The target was a eukaryotic peptidyl-prolyl cis-trans isomerase: MPKGKQAPAKGAKASTKTTKDNKEEKQKGCTKIKVRHILCEKQSKILEALAKLEEGKPFSQVATEYSEDKANQGGSLGWVIRGQMCGAFQDVAFNAPVGKYTQPFKTPFGYHIVLVEERK

The starting nanobody, numbered sequentially along its chain, was: ELQLVESGGGLVQAGGSLTVSCAASGRGFSDYTLGWSRQAPGKERELVAGIYRKGRKAYADTVKGRFTISRDNAKNTLYLQMNSLKPEDTAMYYCAASSSKAGFYPEAYWGQGTQVTVSG

Computed backbone of the complex, before any changes:
Amino acid sequence: MPKGKQAPAKGAKASTKTTKDNKEEKQKGCTKIKVRHILCEKQSKILEALAKLEEGKPFSQVATEYSEDKANQGGSLGWVIRGQMCGAFQDVAFNAPVGKYTQPFKTPFGYHIVLVEERK
Amino acid sequence: ELQLVESGGGLVQAGGSLTVSCAASGRGFSDYTLGWSRQAPGKERELVAGIYRKGRKAYADTVKGRFTISRDNAKNTLYLQMNSLKPEDTAMYYCAASSSKAGFYPEAYWGQGTQVTVSG
């Protein structure tokens, strides 16, 4: 199912892109992340979901209750590679710390909260 | 299950316009989020435009205002109208279909691509 042979990407400096080409010989392949998300068209709904996460509810449970995408799978998108997501979602998800949900952010698809579960 | 075939690529002068199309065969075209991604030589594939099942559209900042995505569910066809083309728009353009609203992931359906070359 998921998986891929990808090196993790840590764009902590954000100065990134191809400007770090003098060190690219160490990279091994595409960066791949295992992610869940909660997607809501309305801001009020994503803020309700955020409140539940702040109460300590498991991410997958909140996604089941609130998400308008992949709700029956706890928000799981499985393993995804860079270039296969919309721009803002990709930028947030591929730079997010593993194991922590993000603050809400907007894409043209609606409002998201993202959890990166693993990174390769 | 869903097969996608792009067409309409070609050589165009800078400032010109071009429409690329993606014909789908198989089941459930109307149930998918659709999109166009592109890959220039030596670069990662990037999402250019997406369109939800209900018609909401998303664009990369680099093409916003110049490109228009549209879908025709009766003809199982996705379109990308590209105006004011620039040499940096030169790339292989791929259409994709995904059940996820967050973008496209490795298990999405992809076409083989159509080449767009902008001379200028």

All structures and binding outcomes described here were predicted computationally, not measured.

The first round made the replacements Y52→D + F104→V. The binder's Y52, in CDR2, had rested against target F109, and its F104, in CDR3, against target Q84. Predicted binding was far stronger, and this became the working design. The nanobody shifted on the target, with D52 still against F109 and V104 now among target L77, M85 and F89. Binder K54 gained a salt bridge to target E41, and binder G103 and Y105 formed main-chain hydrogen bonds with target C86 and Q84, although packing on target L39 and W79 was lost. The compact valine probably let CDR3 settle into a hydrophobic patch, but its contribution could not be separated from the aspartate's.

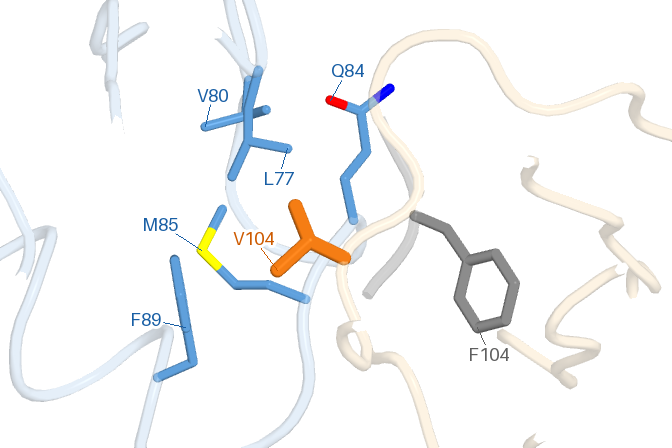
F104→V beside target L77, Q84, M85 and F89, with the old side chain in gray, the new one in orange and target residues in blue. Only one of the repeated predictions is pictured each time, with dashes for its possible hydrogen bonds; the discussion ignores those that don't recur across predictions.

Next came A58→V in CDR2, where the alanine lay against target P108 and F109. The variant underperformed by a wide margin in silico. Valine kept those neighbours and reached target C86, while binder R56 gained a hydrogen bond to the P108 backbone. These contacts did not explain the loss, though a side chain branching so near the backbone may have fitted awkwardly.

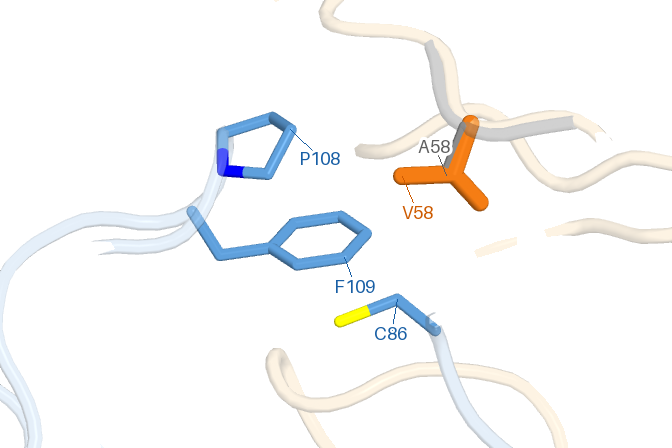
A58→V near target C86, P108 and F109, with the old binder superimposed on the new pose.

The third round tried G103→S, at the CDR3 glycine whose backbone paired with target C86. The modelled interaction got much weaker. Serine touched target F109 and no longer made that hydrogen bond, suggesting that the loop relied on glycine's small size or flexibility here.

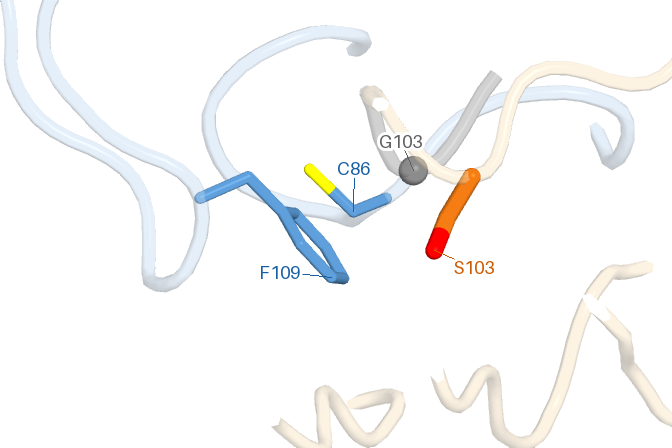
G103→S with target C86 and F109.

R56→L + V104→H changed both the CDR2 arginine, which bridged to target E41 and leaned on F109, and the valine seated among target L77, M85 and F89. Predicted binding was far weaker. The nanobody could not be placed reliably, so no new contacts could be read. Losing a salt bridge and putting a polar ring into a hydrophobic patch were both plausible causes.

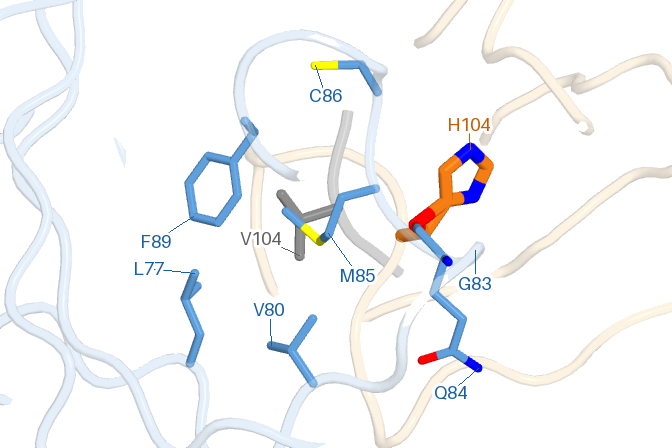
V104→H with target residues including L77, M85 and F89.

In round five, A58→D + Y105→F altered the alanine beside target P108 and F109 and the CDR3 tyrosine that both packed and paired backbones with target Q84. The pair outperformed the working design in silico and was carried forward. D58 added contact with target C86, while F105 retained only the main-chain bond. The backbone of binder P106 gained a hydrogen bond to Q84, and binder G103 lost its bond to C86. Valine at 58 had also reached C86, so that contact alone was an unlikely explanation, and neither replacement could be credited separately.

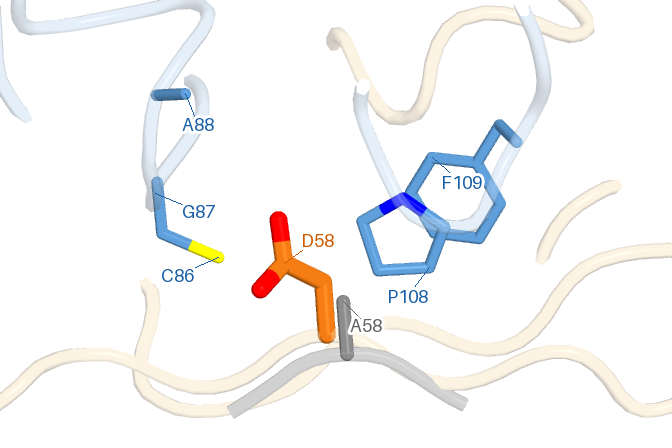
A58→D alongside target C86, G87, A88, P108 and F109.

R56→V then replaced the CDR2 arginine that paired with target E41 and lay across P108 and F109. The modelled interaction got weaker. Valine preserved the packing but could not make the salt bridge, the likeliest source of the loss. Around target Q84, binder F105 gained contact and binder P106 lost its hydrogen bond.

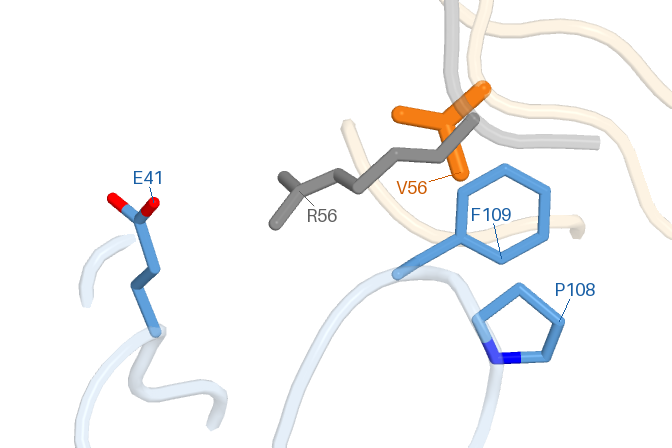
R56→V with target E41, P108 and F109.

Round seven introduced A102→F in CDR3, where alanine only grazed target H37, L39, D69, F89, F109 and H112. This design underperformed badly in silico. The ring did pack against H37, F89, F109 and H112, but the bond from binder P106 to target Q84 disappeared. An aromatic side chain suited these neighbours chemically, so its bulk may have disturbed the seating of the loop.

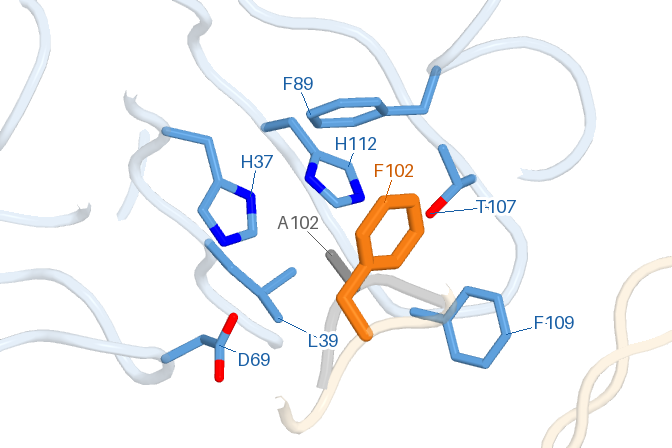
A102→F among target residues including H37, F89, F109 and H112.

K101→W + F105→H followed, both in CDR3. The lysine had hydrogen-bonded to the backbone of target E68 and held target D69 through packing and its own backbone, while F105 had paired with target Q84. Predicted binding was weaker. Tryptophan kept D69 and spread over target H37, L39, F89, F109 and H112, but lost the E68 bond, and H105 merely brushed Q84. New contacts appeared elsewhere, including framework E44 and E46 on target I81 and G83. However, binder S99, V104 and P106 lost their holds on target K70, F89 and Q84, respectively. The added packing apparently did not repay the interactions given up.

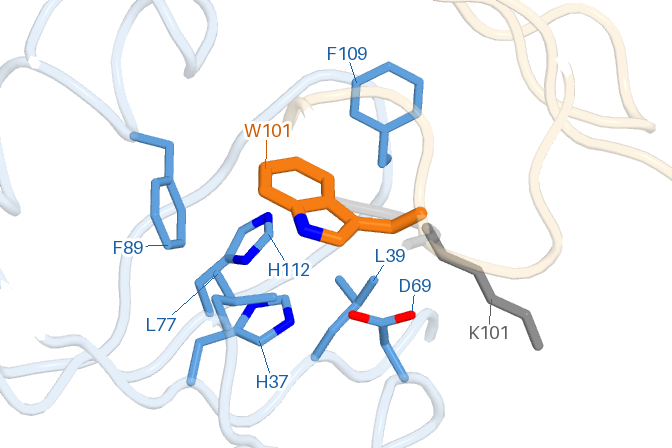
K101→W with target residues including H37, L39, D69, F89 and H112.

The ninth round combined S100→A + G103→H in CDR3. The serine had hydrogen-bonded to target D69, and the glycine by now only skimmed target Q84, M85, C86 and F109. The modelled interaction weakened sharply. Alanine, lacking a hydroxyl, lost the D69 bond, and the bonds from binder S99 and P106 went too. Histidine packed against M85, C86 and F109 and bonded to the C86 backbone, while framework S37 bonded to target G83. Either the lost polar contacts or the bulk at 103 could have been responsible.

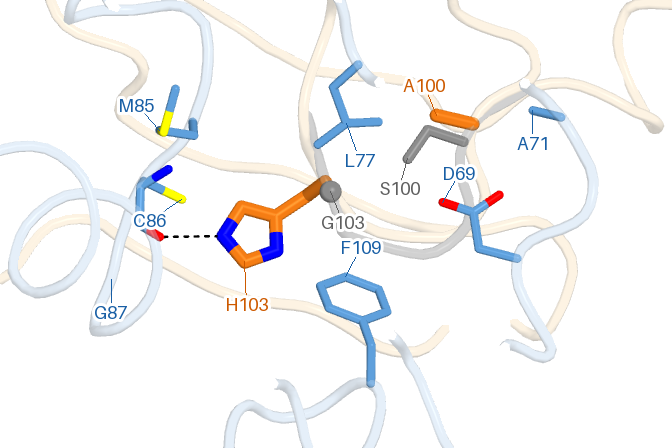
S100→A + G103→H with target residues including D69, A71, M85, C86 and F109.

S99→R + S100→R exchanged the CDR3 serines that hydrogen-bonded to target K70 and D69, respectively. Predicted binding was much weaker. Neither arginine formed a salt bridge with D69: R99 scarcely reached it, and R100 lay against target A71 and L77. Binder P106 also lost its bond to target Q84. This target loop seemed to suit short hydroxyl side chains better than long cationic ones, despite its acidic residues.

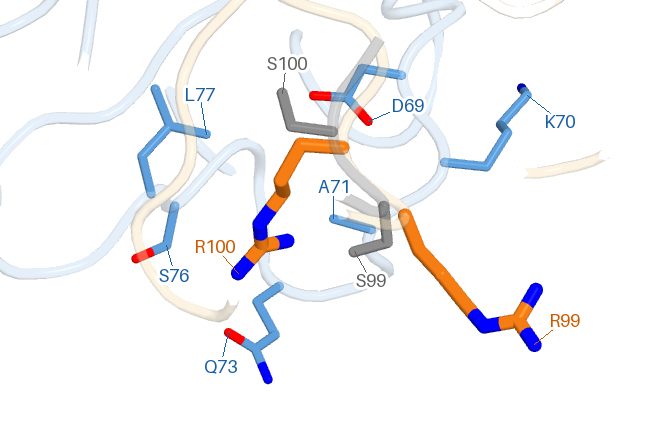
S99→R + S100→R near target D69, K70, A71 and L77.

Round eleven made I51→T + D52→S in CDR2, where the isoleucine was at the fringe of target F109 and the aspartate rested on it. The variant underperformed in silico. Both new residues met F109 much as before. Binder R56 traded packing on F109 for packing on target E41, and binder P106 touched target L77 but lost its Q84 bond. The contacts offered no clear cause.

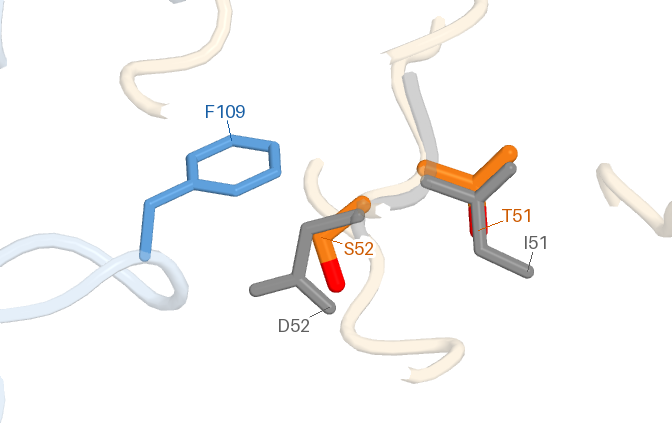
I51→T + D52→S beside target F109.

P106→R replaced the CDR3 proline that sat on target V80 and bonded through its backbone to target Q84. The modelled interaction got stronger, and the arginine joined the working design. It kept the V80 contact and, in place of the Q84 bond, hydrogen-bonded to the backbone of target W79. A long hydrogen-bond donor could probably reach this strand in a way proline could not. The result also suggested that the Q84 bond from this position was dispensable, and a poor sole explanation for earlier losses.

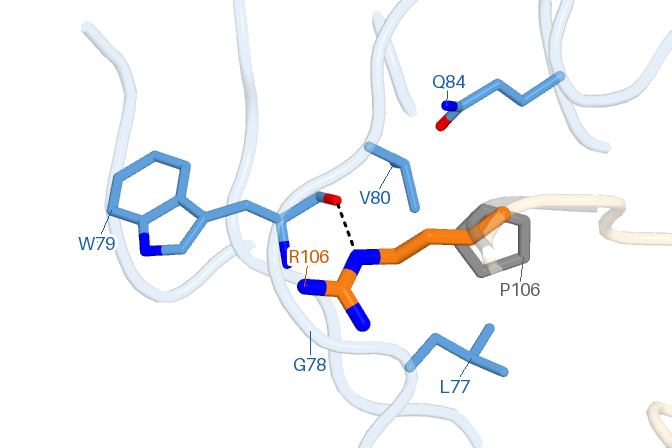
P106→R with target L77, G78, W79, V80 and Q84.

D52→I + D58→M made the CDR2 aspartates hydrophobic. Both had touched target F109, and D58 also target C86 and P108. Predicted binding fell steeply. The new side chains kept the same partners, but binder R56 came off F109 and binder V104 off target M85. Framework D61 was no longer near the like-charged target D91, which should if anything have helped. Greater hydrophobicity brought no apparent reward, perhaps because the larger residues unsettled packing elsewhere.

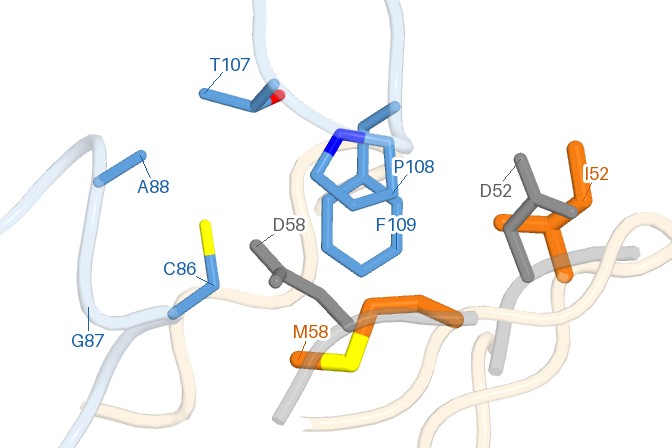
D52→I + D58→M with target residues including C86, P108 and F109.

Round fourteen tested V104→F + F105→N, at the valine among target L77, M85 and F89 and the phenylalanine paired with the target Q84 backbone. The design greatly underperformed in silico. F104 left the hydrophobic patch and took over the Q84 bond, N105 made only glancing contacts, and binder A102 paired with target C86. Binder R106 came near the like-charged target K32, and both CDR2 and framework L47 lost some packing. CDR3 appeared to have slipped by a residue, plausibly because phenylalanine did not fit where valine had.

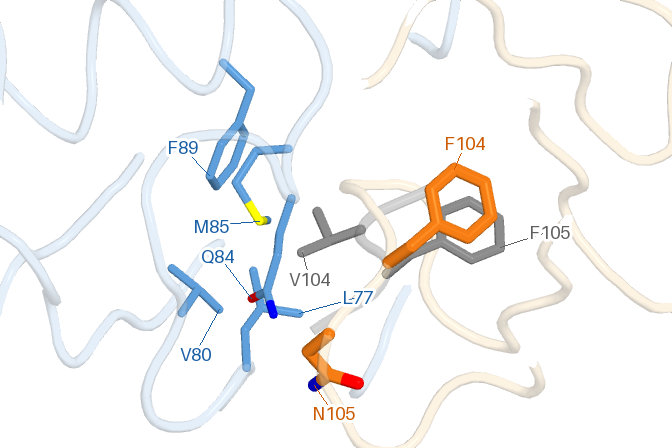
V104→F + F105→N with target L77, V80, Q84, M85 and F89.

K101→E reversed the charge of the CDR3 lysine that engaged target E68 and D69. The modelled interaction was weaker. Glutamate retained the packing and backbone bond to D69 but lost the bond to the E68 backbone, as tryptophan had. It could not donate that hydrogen bond, and its charge was probably unwelcome beside acidic residues.

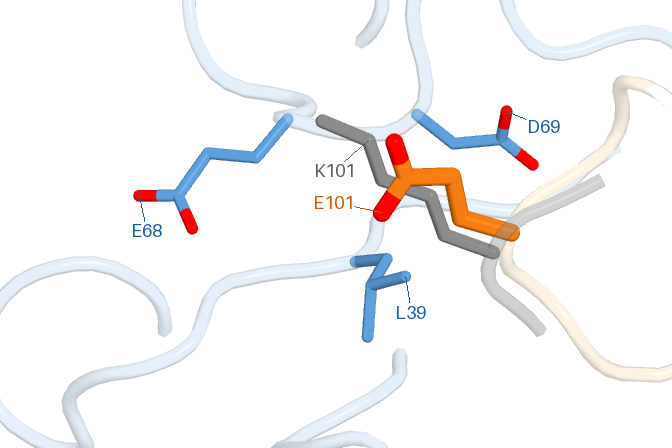
K101→E near target L39, E68 and D69.

I51→T + R106→K changed the CDR2 isoleucine at the edge of target F109 and the CDR3 arginine on target W79 and V80. Predicted binding was essentially unchanged, and the working design stayed as it was. T51 remained peripheral, while lysine bonded to the backbones of target L77 and W79 and lay against W79 and Q84. Either long, basic side chain seemed able to serve this strand.

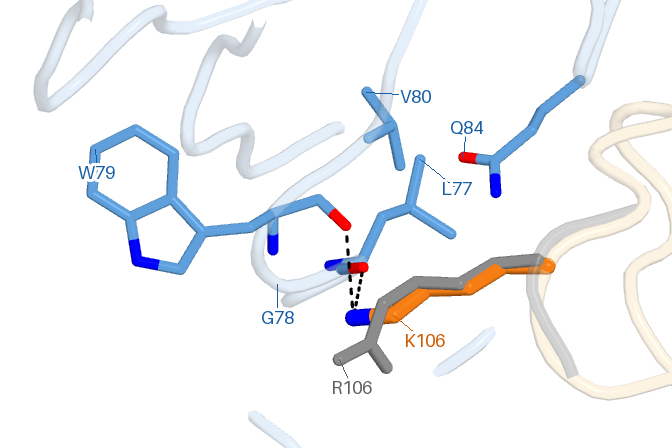
R106→K with target L77, G78, W79, V80 and Q84.

The best design overall came from round twelve, carried Y52→D + A58→D + F104→V + Y105→F + P106→R, and far outperformed the start in silico, with a confidently modelled interface: ELQLVESGGGLVQAGGSLTVSCAASGRGFSDYTLGWSRQAPGKERELVAGIDRKGRKDYADTVKGRFTISRDNAKNTLYLQMNSLKPEDTAMYYCAASSSKAGVFREAYWGQGTQVTVSG

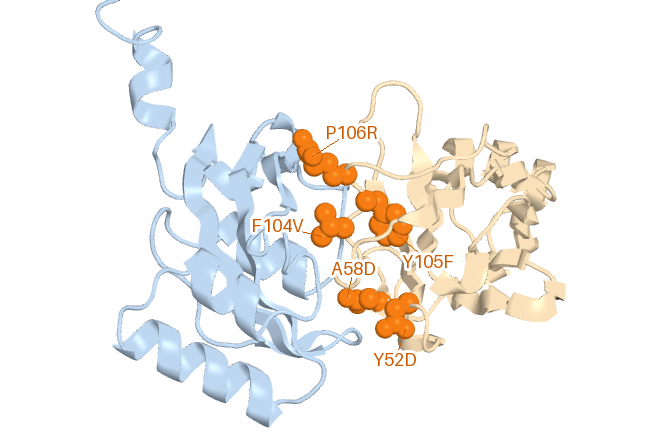
The whole final complex, with the target in pale blue, the binder in pale orange and side chains that differ from the start as orange spheres.

For this target, the predictions favored a closely seated CDR3. That meant a compact hydrophobic residue at binder position 104 against target L77, M85 and F89, small residues at 102 and 103, and a backbone at 105 paired with target Q84. Polar anchors flanked this core: serines at 99 and 100 for target K70 and D69, lysine at 101 for the target E68 backbone, and arginine, or probably lysine, at 106 for the target W79 backbone.

In CDR2, the favored arrangement placed basic K54 and R56 against target E41 and aspartates at 52 and 58 beside target F109, while framework L47 held target G83, M85 and C86. The predictions disfavored variants that added bulk at binder positions 102 to 104, put larger hydrophobic residues at 58, or gave up the polar anchors, even when they gained new packing.